# A Nanobody on a TonB C-Terminal Domain

The target is a TonB C-terminal domain-containing protein from Gammaproteobacteria, and the binder is a nanobody.

Target, numbered in order from 1: MDNYLSRLHRHLSEHFKYPRRAKRRNIEGTPVVEFELDRNGKLISSNLSGSSDERLLDEAALAFIKESEPMPPVPDSMKGDRFSYTIPIRYELK

Starting nanobody, also numbered straight through from 1: QVQLQESGGGLVQAGGSLRLSCAASEHTSSFYALGWFRQAPGKEREFVAAIFVRFDATYYADSVKGRFTISRDNAKRTQYLQMSSLKPEDTAVYYCAAMRRAATLYTEENYDYWGQGTQVTVSS

Nothing here was measured in a lab: the structures are computed, and each effect was called from a structure prediction model's score for the interface.

## CDR1 at the target's C-terminal end

Trial 1. Does Ser29→Thr, in the binder's CDR1, reduce its affinity for the target?

Prediction: Yes, it reduces it, by a large margin, so the starting design stays as the template. In that template, the binder's Ser29 rests against Glu92 of the target. With Thr29 the model no longer settles on a reliable placement, so no new contact can be read. An inference is that this spot has little room for even one extra methyl group.

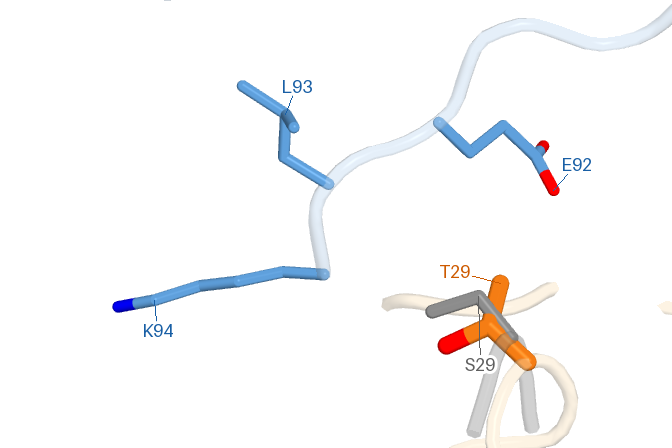
Ser29→Thr in close-up, with the old side chain gray, the new one orange, and target residues Glu92, Leu93 and Lys94 blue. Here and below, any dashes link polar atoms that lie close in one sampled model; the text goes by what most predictions agree on, which may be fewer bonds.

## CDR2 and CDR3 over the first helix

Trial 2. How would you characterise the impact of Phe52→Gln in CDR2, made together with Ala103→Leu in CDR3, on the bound state?

Prediction: The bound state is strongly destabilised, and the template is unchanged. Phe52 of the binder lies over His9, Arg10 and Ser13 on a target helix, while Ala103 only grazes Arg10. The double variant has no trustworthy pose. Gln52 gives up the aromatic ring that covered His9 and Arg10, which is a likely cost, but the pair of edits cannot be separated.

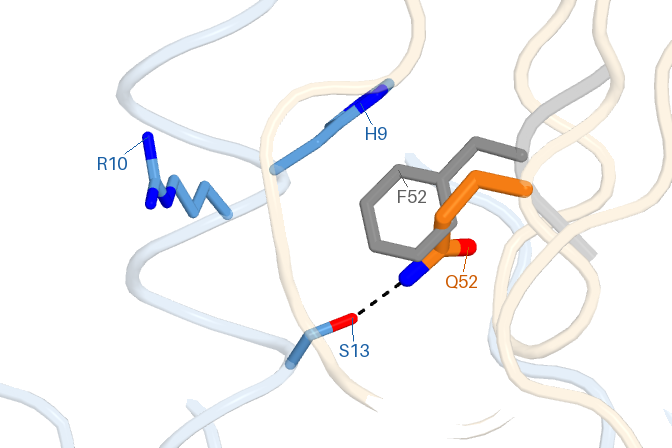
Phe52→Gln in close-up, with target residues His9, Arg10 and Ser13.

Trial 3. Do Ala103→Gly and Leu105→Ile, both in CDR3, leave binding intact?

Prediction: Yes, and they improve it. Both edits are carried forward into a new template. Neither residue does much directly: Gly103 still just grazes the target's Arg10, and position 105 has no steady contact before or after. The changes appear nearby. Ala57 now touches His9, Tyr59 hydrogen-bonds to the backbone of Ser6, and Ala102 reaches Glu14, while Phe52 lets go of Ser13. The gain may come from a small resettling of the loops, and neither edit can claim it alone.

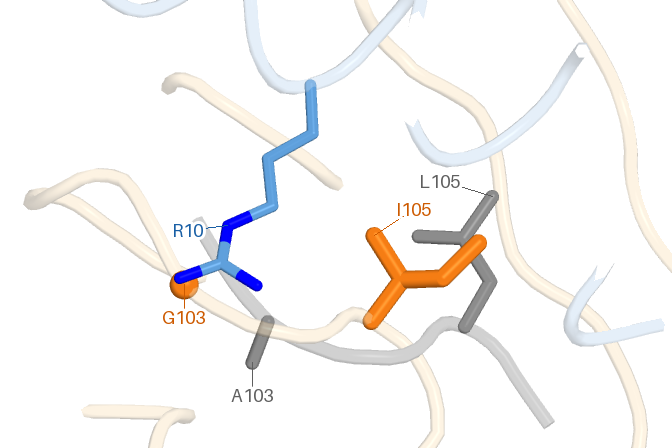
Ala103→Gly and Leu105→Ile in close-up, with target residue Arg10.

Trial 4. Would the binder bind better or worse after Phe52→Leu and Tyr59→Arg, both in CDR2?

Prediction: Worse, and by a wide margin, so neither edit is kept. In the template, Phe52 covers His9 and Arg10 of the target. Tyr59 packs on Ser6 and hydrogen-bonds to His9 and to the backbone of Leu5 and Ser6. The variant's pose is too uncertain to show what replaces these contacts. One plausible reason is that Arg59 brings positive charge to a helix that already carries Arg7 and Arg10, though the loss of the Phe52 ring could matter as much.

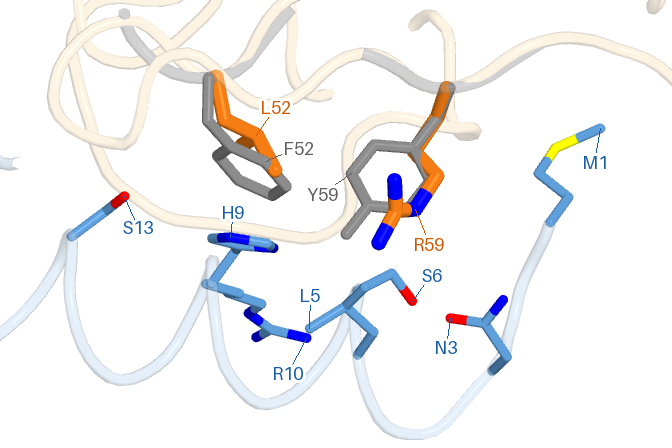
Tyr59→Arg and Phe52→Leu laid onto the earlier design's pose, with target residues Met1, Asn3, Leu5, Ser6, His9, Arg10 and Ser13.

## CDR1 beside Ser13

Trial 5. We would like to know, if possible, whether the Tyr32→Asn variant, edited in CDR1, should be considered a downgrade from the template.

Prediction: No, an upgrade, and a large one. Asn32 joins the template. Tyr32 had packed against the target's Ser13, and Asn32 hardly meets it. Ala102, in the binder's CDR3, now packs on Ser13 as well as Glu14. The Arg54 side chain loses its hydrogen bond to the backbone of Arg90. Perhaps the smaller Asn makes room for Ala102, but the listed contacts do not fully account for so large a gain.

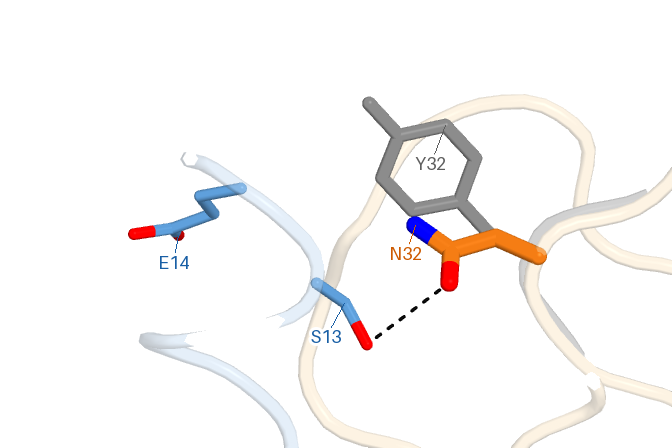
Tyr32→Asn in close-up, with target residues Ser13 and Glu14.

## The CDR2 loop

Trial 6. How would Phe52→Trp in CDR2, with Ala102→Ser in CDR3, change the interaction with the target?

Prediction: It would weaken it considerably, and the template stands. The contacts alone would not suggest this. Trp52 keeps the target's His9 and Arg10 and adds Ser13. Ser102 gains a hydrogen bond to Glu14 but gives up its packing on Ser13. A possible reason is that the larger Trp ring strains a snug fit, but the contacts do not show it, and either edit could be responsible.

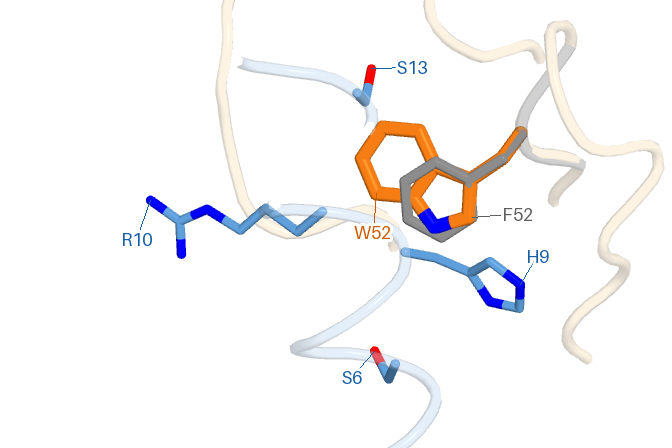
Phe52→Trp in close-up, with target residues Ser6, His9, Arg10 and Ser13.

Trial 7. Does Val53→Leu, in CDR2, reduce the binder's affinity for the target?

Prediction: Yes, it reduces it sharply, and Val53 stays. Val53 merely brushes the target's Arg90 and Glu92, and Leu53 brushes only Arg90. The larger differences lie elsewhere in the binder: Arg72 loses its salt bridge with Glu92, and Asn74 its hydrogen bond to the backbone of Lys94. The Arg54 side chain gains one to the backbone of Arg90. The bulkier Leu may disturb how the neighbouring framework sits, at the cost of that charge pair.

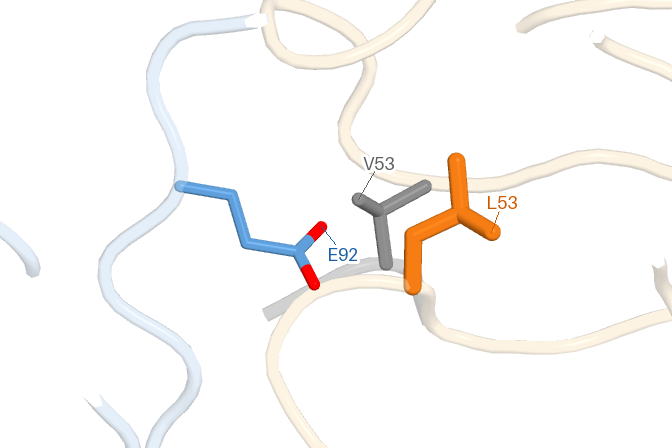
Val53→Leu in close-up, with target residue Glu92.

Trial 8. How would you characterise the impact of Phe52→Arg and Arg54→Tyr, both in CDR2, on the bound state?

Prediction: The bound state is heavily destabilised, and the template is retained. Phe52 sits on His9 and Arg10 of the target. Arg54 packs on Phe16 and pairs backbone to backbone with Arg90. No dependable pose emerges for the variant, so the fate of these contacts is unknown. Arg52 would probably put a positive charge next to the target's positive Arg10, but Tyr54 may share the blame.

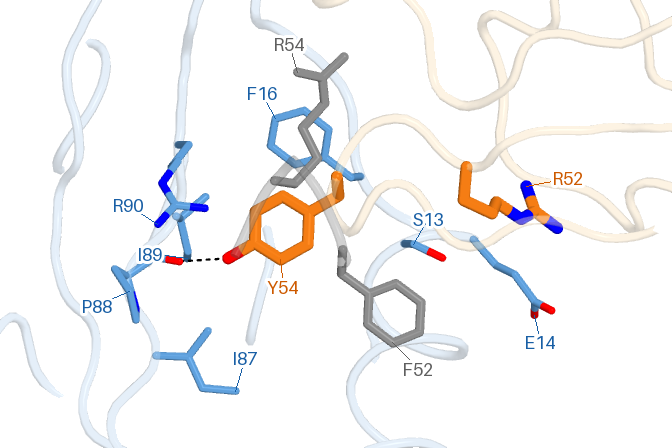
Arg54→Tyr and Phe52→Arg in close-up, with target residues Ser13, Glu14, Phe16, Ile87, Pro88, Ile89 and Arg90.

Trial 9. Do Phe52→Arg in CDR2 and Tyr106→Arg in CDR3 leave binding intact?

Prediction: No, they impair binding badly, and the template is kept. Phe52 has the same role as before, over the target's His9 and Arg10. Tyr106 packs on Met1 and Asp2 and hydrogen-bonds to the backbone of Met1. The model cannot place the double variant with confidence. Repulsion between Arg52 and Arg10 is again a reasonable inference. What Arg106 contributes is unclear, since it would lie near the negative Asp2.

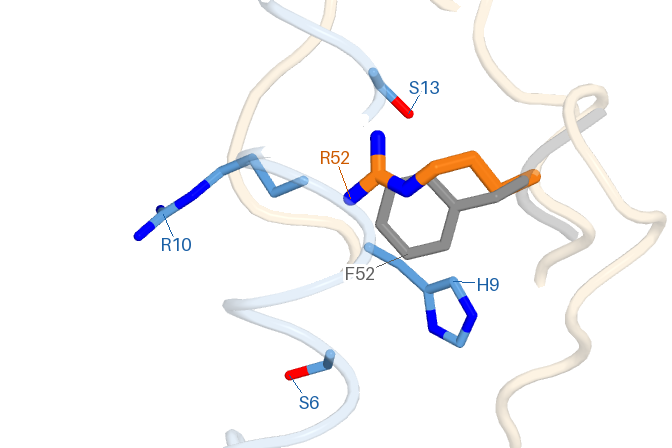
Phe52→Arg laid onto the earlier design's pose, with target residues Ser6, His9, Arg10 and Ser13.

## The CDR3 tip

Trial 10. Would the binder bind better or worse after Arg101→Lys and Thr104→Asp, both in CDR3?

Prediction: Better, and both edits enter the template. Position 101 has no steady contact with the target in either version, and its positive charge is kept. Thr104 hydrogen-bonds to the target's Arg10, whereas Asp104 only skims it. A visible bond is therefore lost while the prediction improves. The negative charge of Asp104 may still suit the positive Arg10 at short range, though the two edits were not tested apart.

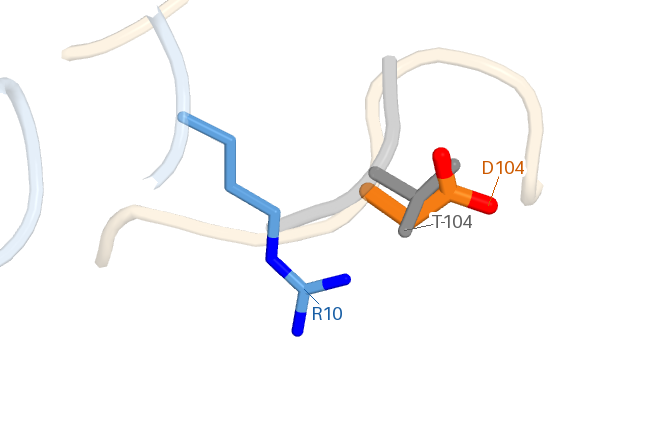
Thr104→Asp in close-up, with target residue Arg10.

## CDR2 and its framework neighbours

Trial 11. We would like to know, if possible, whether the Val53→Tyr variant, edited in CDR2, should be considered a downgrade from the template.

Prediction: Yes, a downgrade, and a large one, so Val53 remains. Both Val53 and Tyr53 barely reach the target's Arg90. Around them, Asn32 gains a hydrogen bond to Ser13, and the Arg54 side chain gains one to the backbone of Arg90. Against that, Ser29 loses its hydrogen bond to the backbone of Leu93, Arg72 its salt bridge with Glu92, and Asn74 its packing on Glu92. A larger side chain at 53 seems to upset its surroundings rather than touch the target itself.

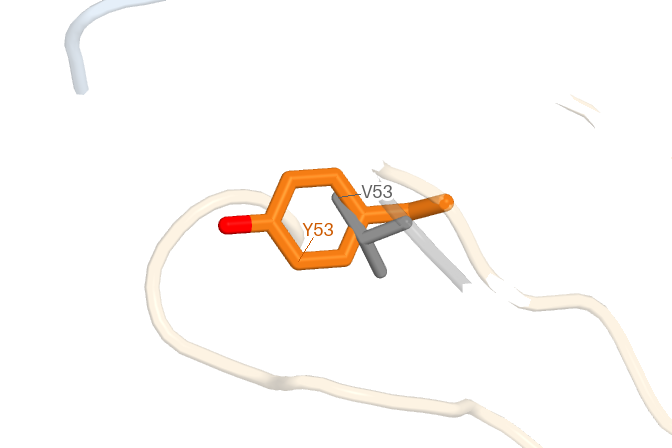
Val53→Tyr in close-up, where no target residue is close enough to be drawn.

Trial 12. How would Arg54→Pro and Asp56→Leu, both in CDR2, change the interaction with the target?

Prediction: It would weaken it greatly, and neither edit is adopted. Arg54 packs on the target's Phe16 and shares a backbone-to-backbone hydrogen bond with Arg90. Asp56 forms a salt bridge with Arg90. The variant's pose is not reliable enough to read. Leu56 has no charge with which to answer Arg90, a probable loss, but Pro54 changes the same stretch of loop and may also be at fault.

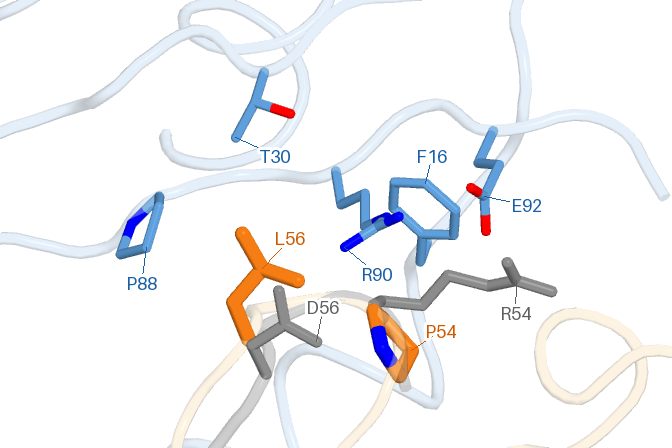
Arg54→Pro and Asp56→Leu in close-up, with target residues Phe16, Thr30, Pro88, Arg90 and Glu92.

Trial 13. Do Ala57→Gln and Tyr59→Leu, both in CDR2, reduce the binder's affinity for the target?

Prediction: Yes, they reduce it, plainly though not drastically, and the template holds. Gln57 touches Leu5 as well as His9 of the target, where Ala57 met only His9. Leu59 still packs on Ser6, but Tyr59's hydrogen bonds to His9 and to the backbone of Leu5 and Ser6 are gone. Leu has no polar group to replace them, which is the likeliest cost, though Gln57 is not cleared.

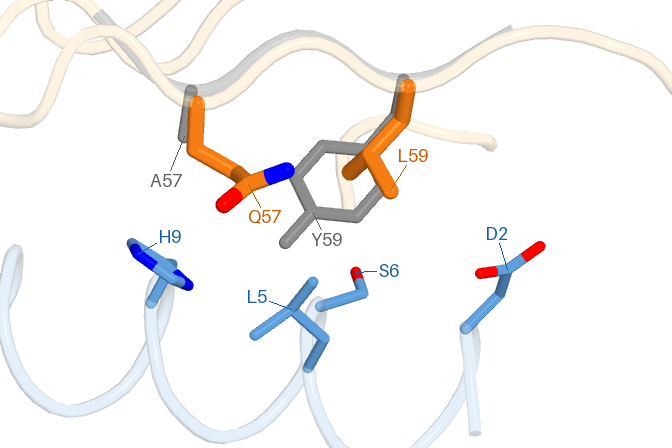
Tyr59→Leu and Ala57→Gln in close-up, with target residues Asp2, Leu5, Ser6 and His9.

Trial 14. How would you characterise the impact of Phe52→Met and Phe55→Pro, both in CDR2, on the bound state?

Prediction: The bound state is severely destabilised, and both Phe residues stay. Phe55 has the broadest set of contacts in the binder, touching His9, Leu12, Ser13, Phe64, Ile87 and Ile89 of the target. Phe52 covers His9 and Arg10. The variant yields no convincing pose. Pro55 is smaller and has no aromatic ring, so it would probably fill this largely greasy site poorly; the share owed to Met52 is unknown.

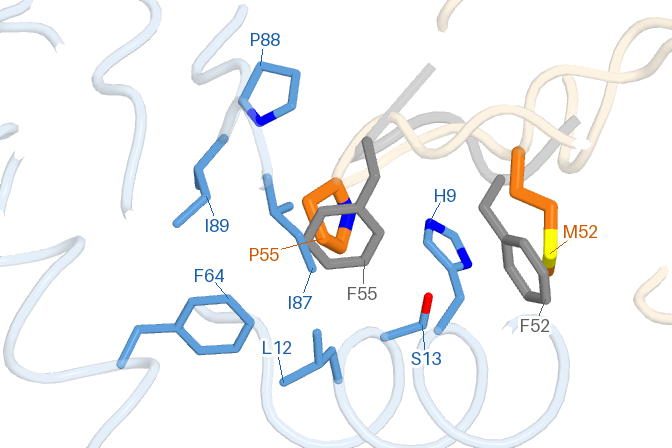
Phe55→Pro and Phe52→Met in close-up, with target residues His9, Leu12, Ser13, Phe64, Ile87, Pro88 and Ile89.

## CDR3 and CDR2 together

Trial 15. Does Asp104→Phe, in CDR3, leave binding intact?

Prediction: No, it impairs binding severely, and Asp104 is kept. Yet the contacts increase. Asp104 just grazes the target's Arg10, while Phe104 packs on Asp2, Arg7 and Arg10, and the Arg54 side chain gains hydrogen bonds to the backbone of Arg90 and Glu92. One explanation is that Phe removes a negative charge from beside the positive Arg7 and Arg10. More touching does not mean a better predicted interface.

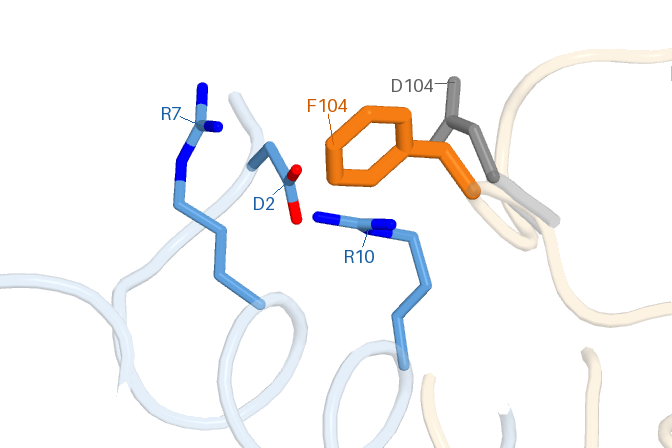
Asp104→Phe in close-up, with target residues Asp2, Arg7 and Arg10.

Trial 16. Would the binder bind better or worse after Phe55→Tyr in CDR2 and Asp104→Asn in CDR3?

Prediction: Worse, apparently by a lot, so the template is untouched. Phe55 fills the site lined by the target's Leu12, Phe64, Ile87 and Ile89, with His9 and Ser13 alongside, and Asp104 lies near Arg10. The model gives no firm placement for the variant. Tyr55 would bring a polar hydroxyl to a mostly greasy site, a plausible penalty. Asn104 also drops a negative charge, so the result cannot be pinned on either edit.

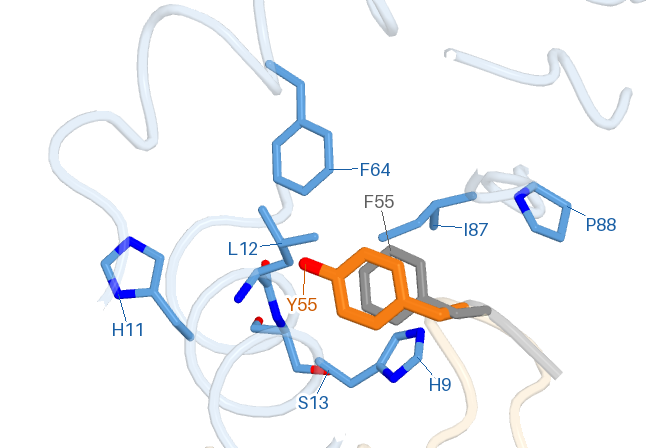
Phe55→Tyr laid onto the earlier design's pose, with target residues His9, His11, Leu12, Ser13, Phe64, Ile87 and Pro88.

Trial 17. We would like to know, if possible, whether the variant with Val53→Gly in CDR2 and Ala102→Phe in CDR3 should be considered a downgrade from the template.

Prediction: Yes, a downgrade, and a steep one; neither edit is carried forward. Val53 is only at the fringe of the target's Arg90, while Ala102 packs on Ser13 and Glu14. The variant's contacts cannot be read with any confidence. Phe102 is far larger than Ala and may not fit where Ala102 sits close to the helix, but Gly53 could contribute too.

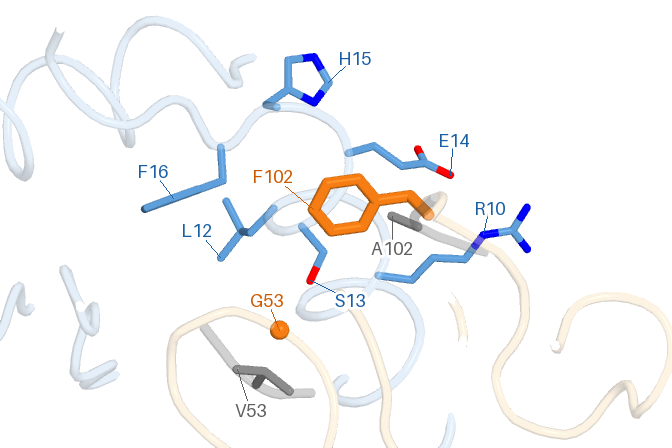
Ala102→Phe and Val53→Gly laid onto the earlier design's pose, with target residues Arg10, Leu12, Ser13, Glu14, His15 and Phe16.

Trial 18. How would Arg54→Ile and Ala57→Ser, both in CDR2, change the interaction with the target?

Prediction: It would weaken it markedly, and the template stays as it was. Ile54 keeps Phe16 and the backbone pairing with the target's Arg90, and adds Ser13. Ser57 hydrogen-bonds to His9, Ser30 packs on Lys94, and Asn32 hydrogen-bonds to Ser13. In exchange, Tyr59 loses its hydrogen bond to the backbone of Ser6, and Asn74 loses both its packing on Glu92 and its hydrogen bond to the backbone of Lys94. Those lost polar contacts may outweigh the gains, but the contacts do not settle the matter.

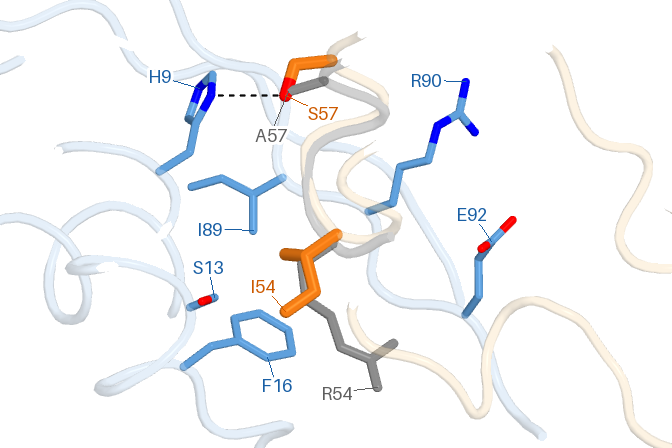
Arg54→Ile and Ala57→Ser in close-up, with target residues His9, Ser13, Phe16, Ile89, Arg90 and Glu92.

## The whole interface

The overall best is the template as it stood after trial 10. It differs from the start by Tyr32→Asn, Arg101→Lys, Ala103→Gly, Thr104→Asp and Leu105→Ile, and is predicted to bind far better than the start.

Final design: QVQLQESGGGLVQAGGSLRLSCAASEHTSSFNALGWFRQAPGKEREFVAAIFVRFDATYYADSVKGRFTISRDNAKRTQYLQMSSLKPEDTAVYYCAAMRKAGDIYTEENYDYWGQGTQVTVSS

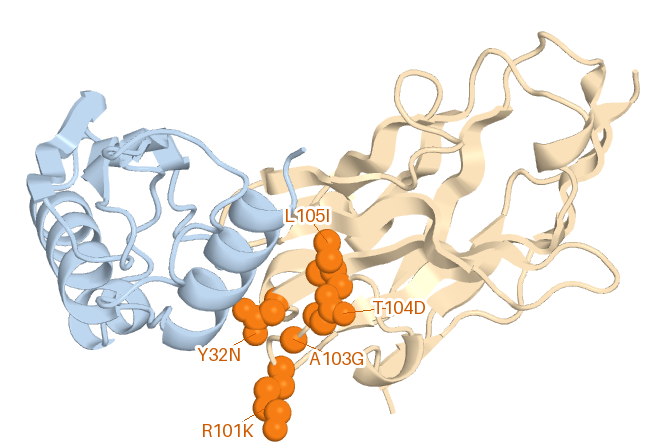
The whole final complex, with the target pale blue, the binder pale orange, and the side chains that differ from the start shown as orange spheres.

## What this target wants from a binder

The predictions favor a CDR2 that does most of the holding. Position 55 calls for a greasy aromatic side chain, Phe, against the target's Leu12, Phe64, Ile87 and Ile89. Position 52 also favors Phe, over His9 and Arg10: Gln, Leu, Trp, Arg and Met all fared far worse there, though always alongside a second edit.

Polar partners frame that core. Asp56 answers the target's Arg90, and Tyr59 offers both a ring and hydrogen bonds around Leu5, Ser6 and His9. Arg54 is best left alone, since Tyr, Pro and Ile variants all lost ground. Each of these positions was changed only in company, so their individual weights remain uncertain.

Small side chains matter where space seems short. Val53 hardly touches the target, yet Leu and Tyr, each tested alone, were both predicted to be far worse. Ser29 did not tolerate Thr. Ala102 looks best kept small, with less certainty. Asn32, tested alone, was a large predicted gain over Tyr.

Near the target's Arg10, a negative charge at position 104 is favored: Phe there, tested alone, was far worse despite wider contact. Gly103 and Ile105 helped as a pair.

What to avoid, then, is added positive charge by the first helix, extra bulk at 29 or 53, and judging an edit by how many contacts it gains. Edits that cost Arg72 its salt bridge with Glu92, or Asn74 its hold on Glu92 or Lys94, also fared badly, so those framework contacts are worth preserving, although neither residue was itself edited.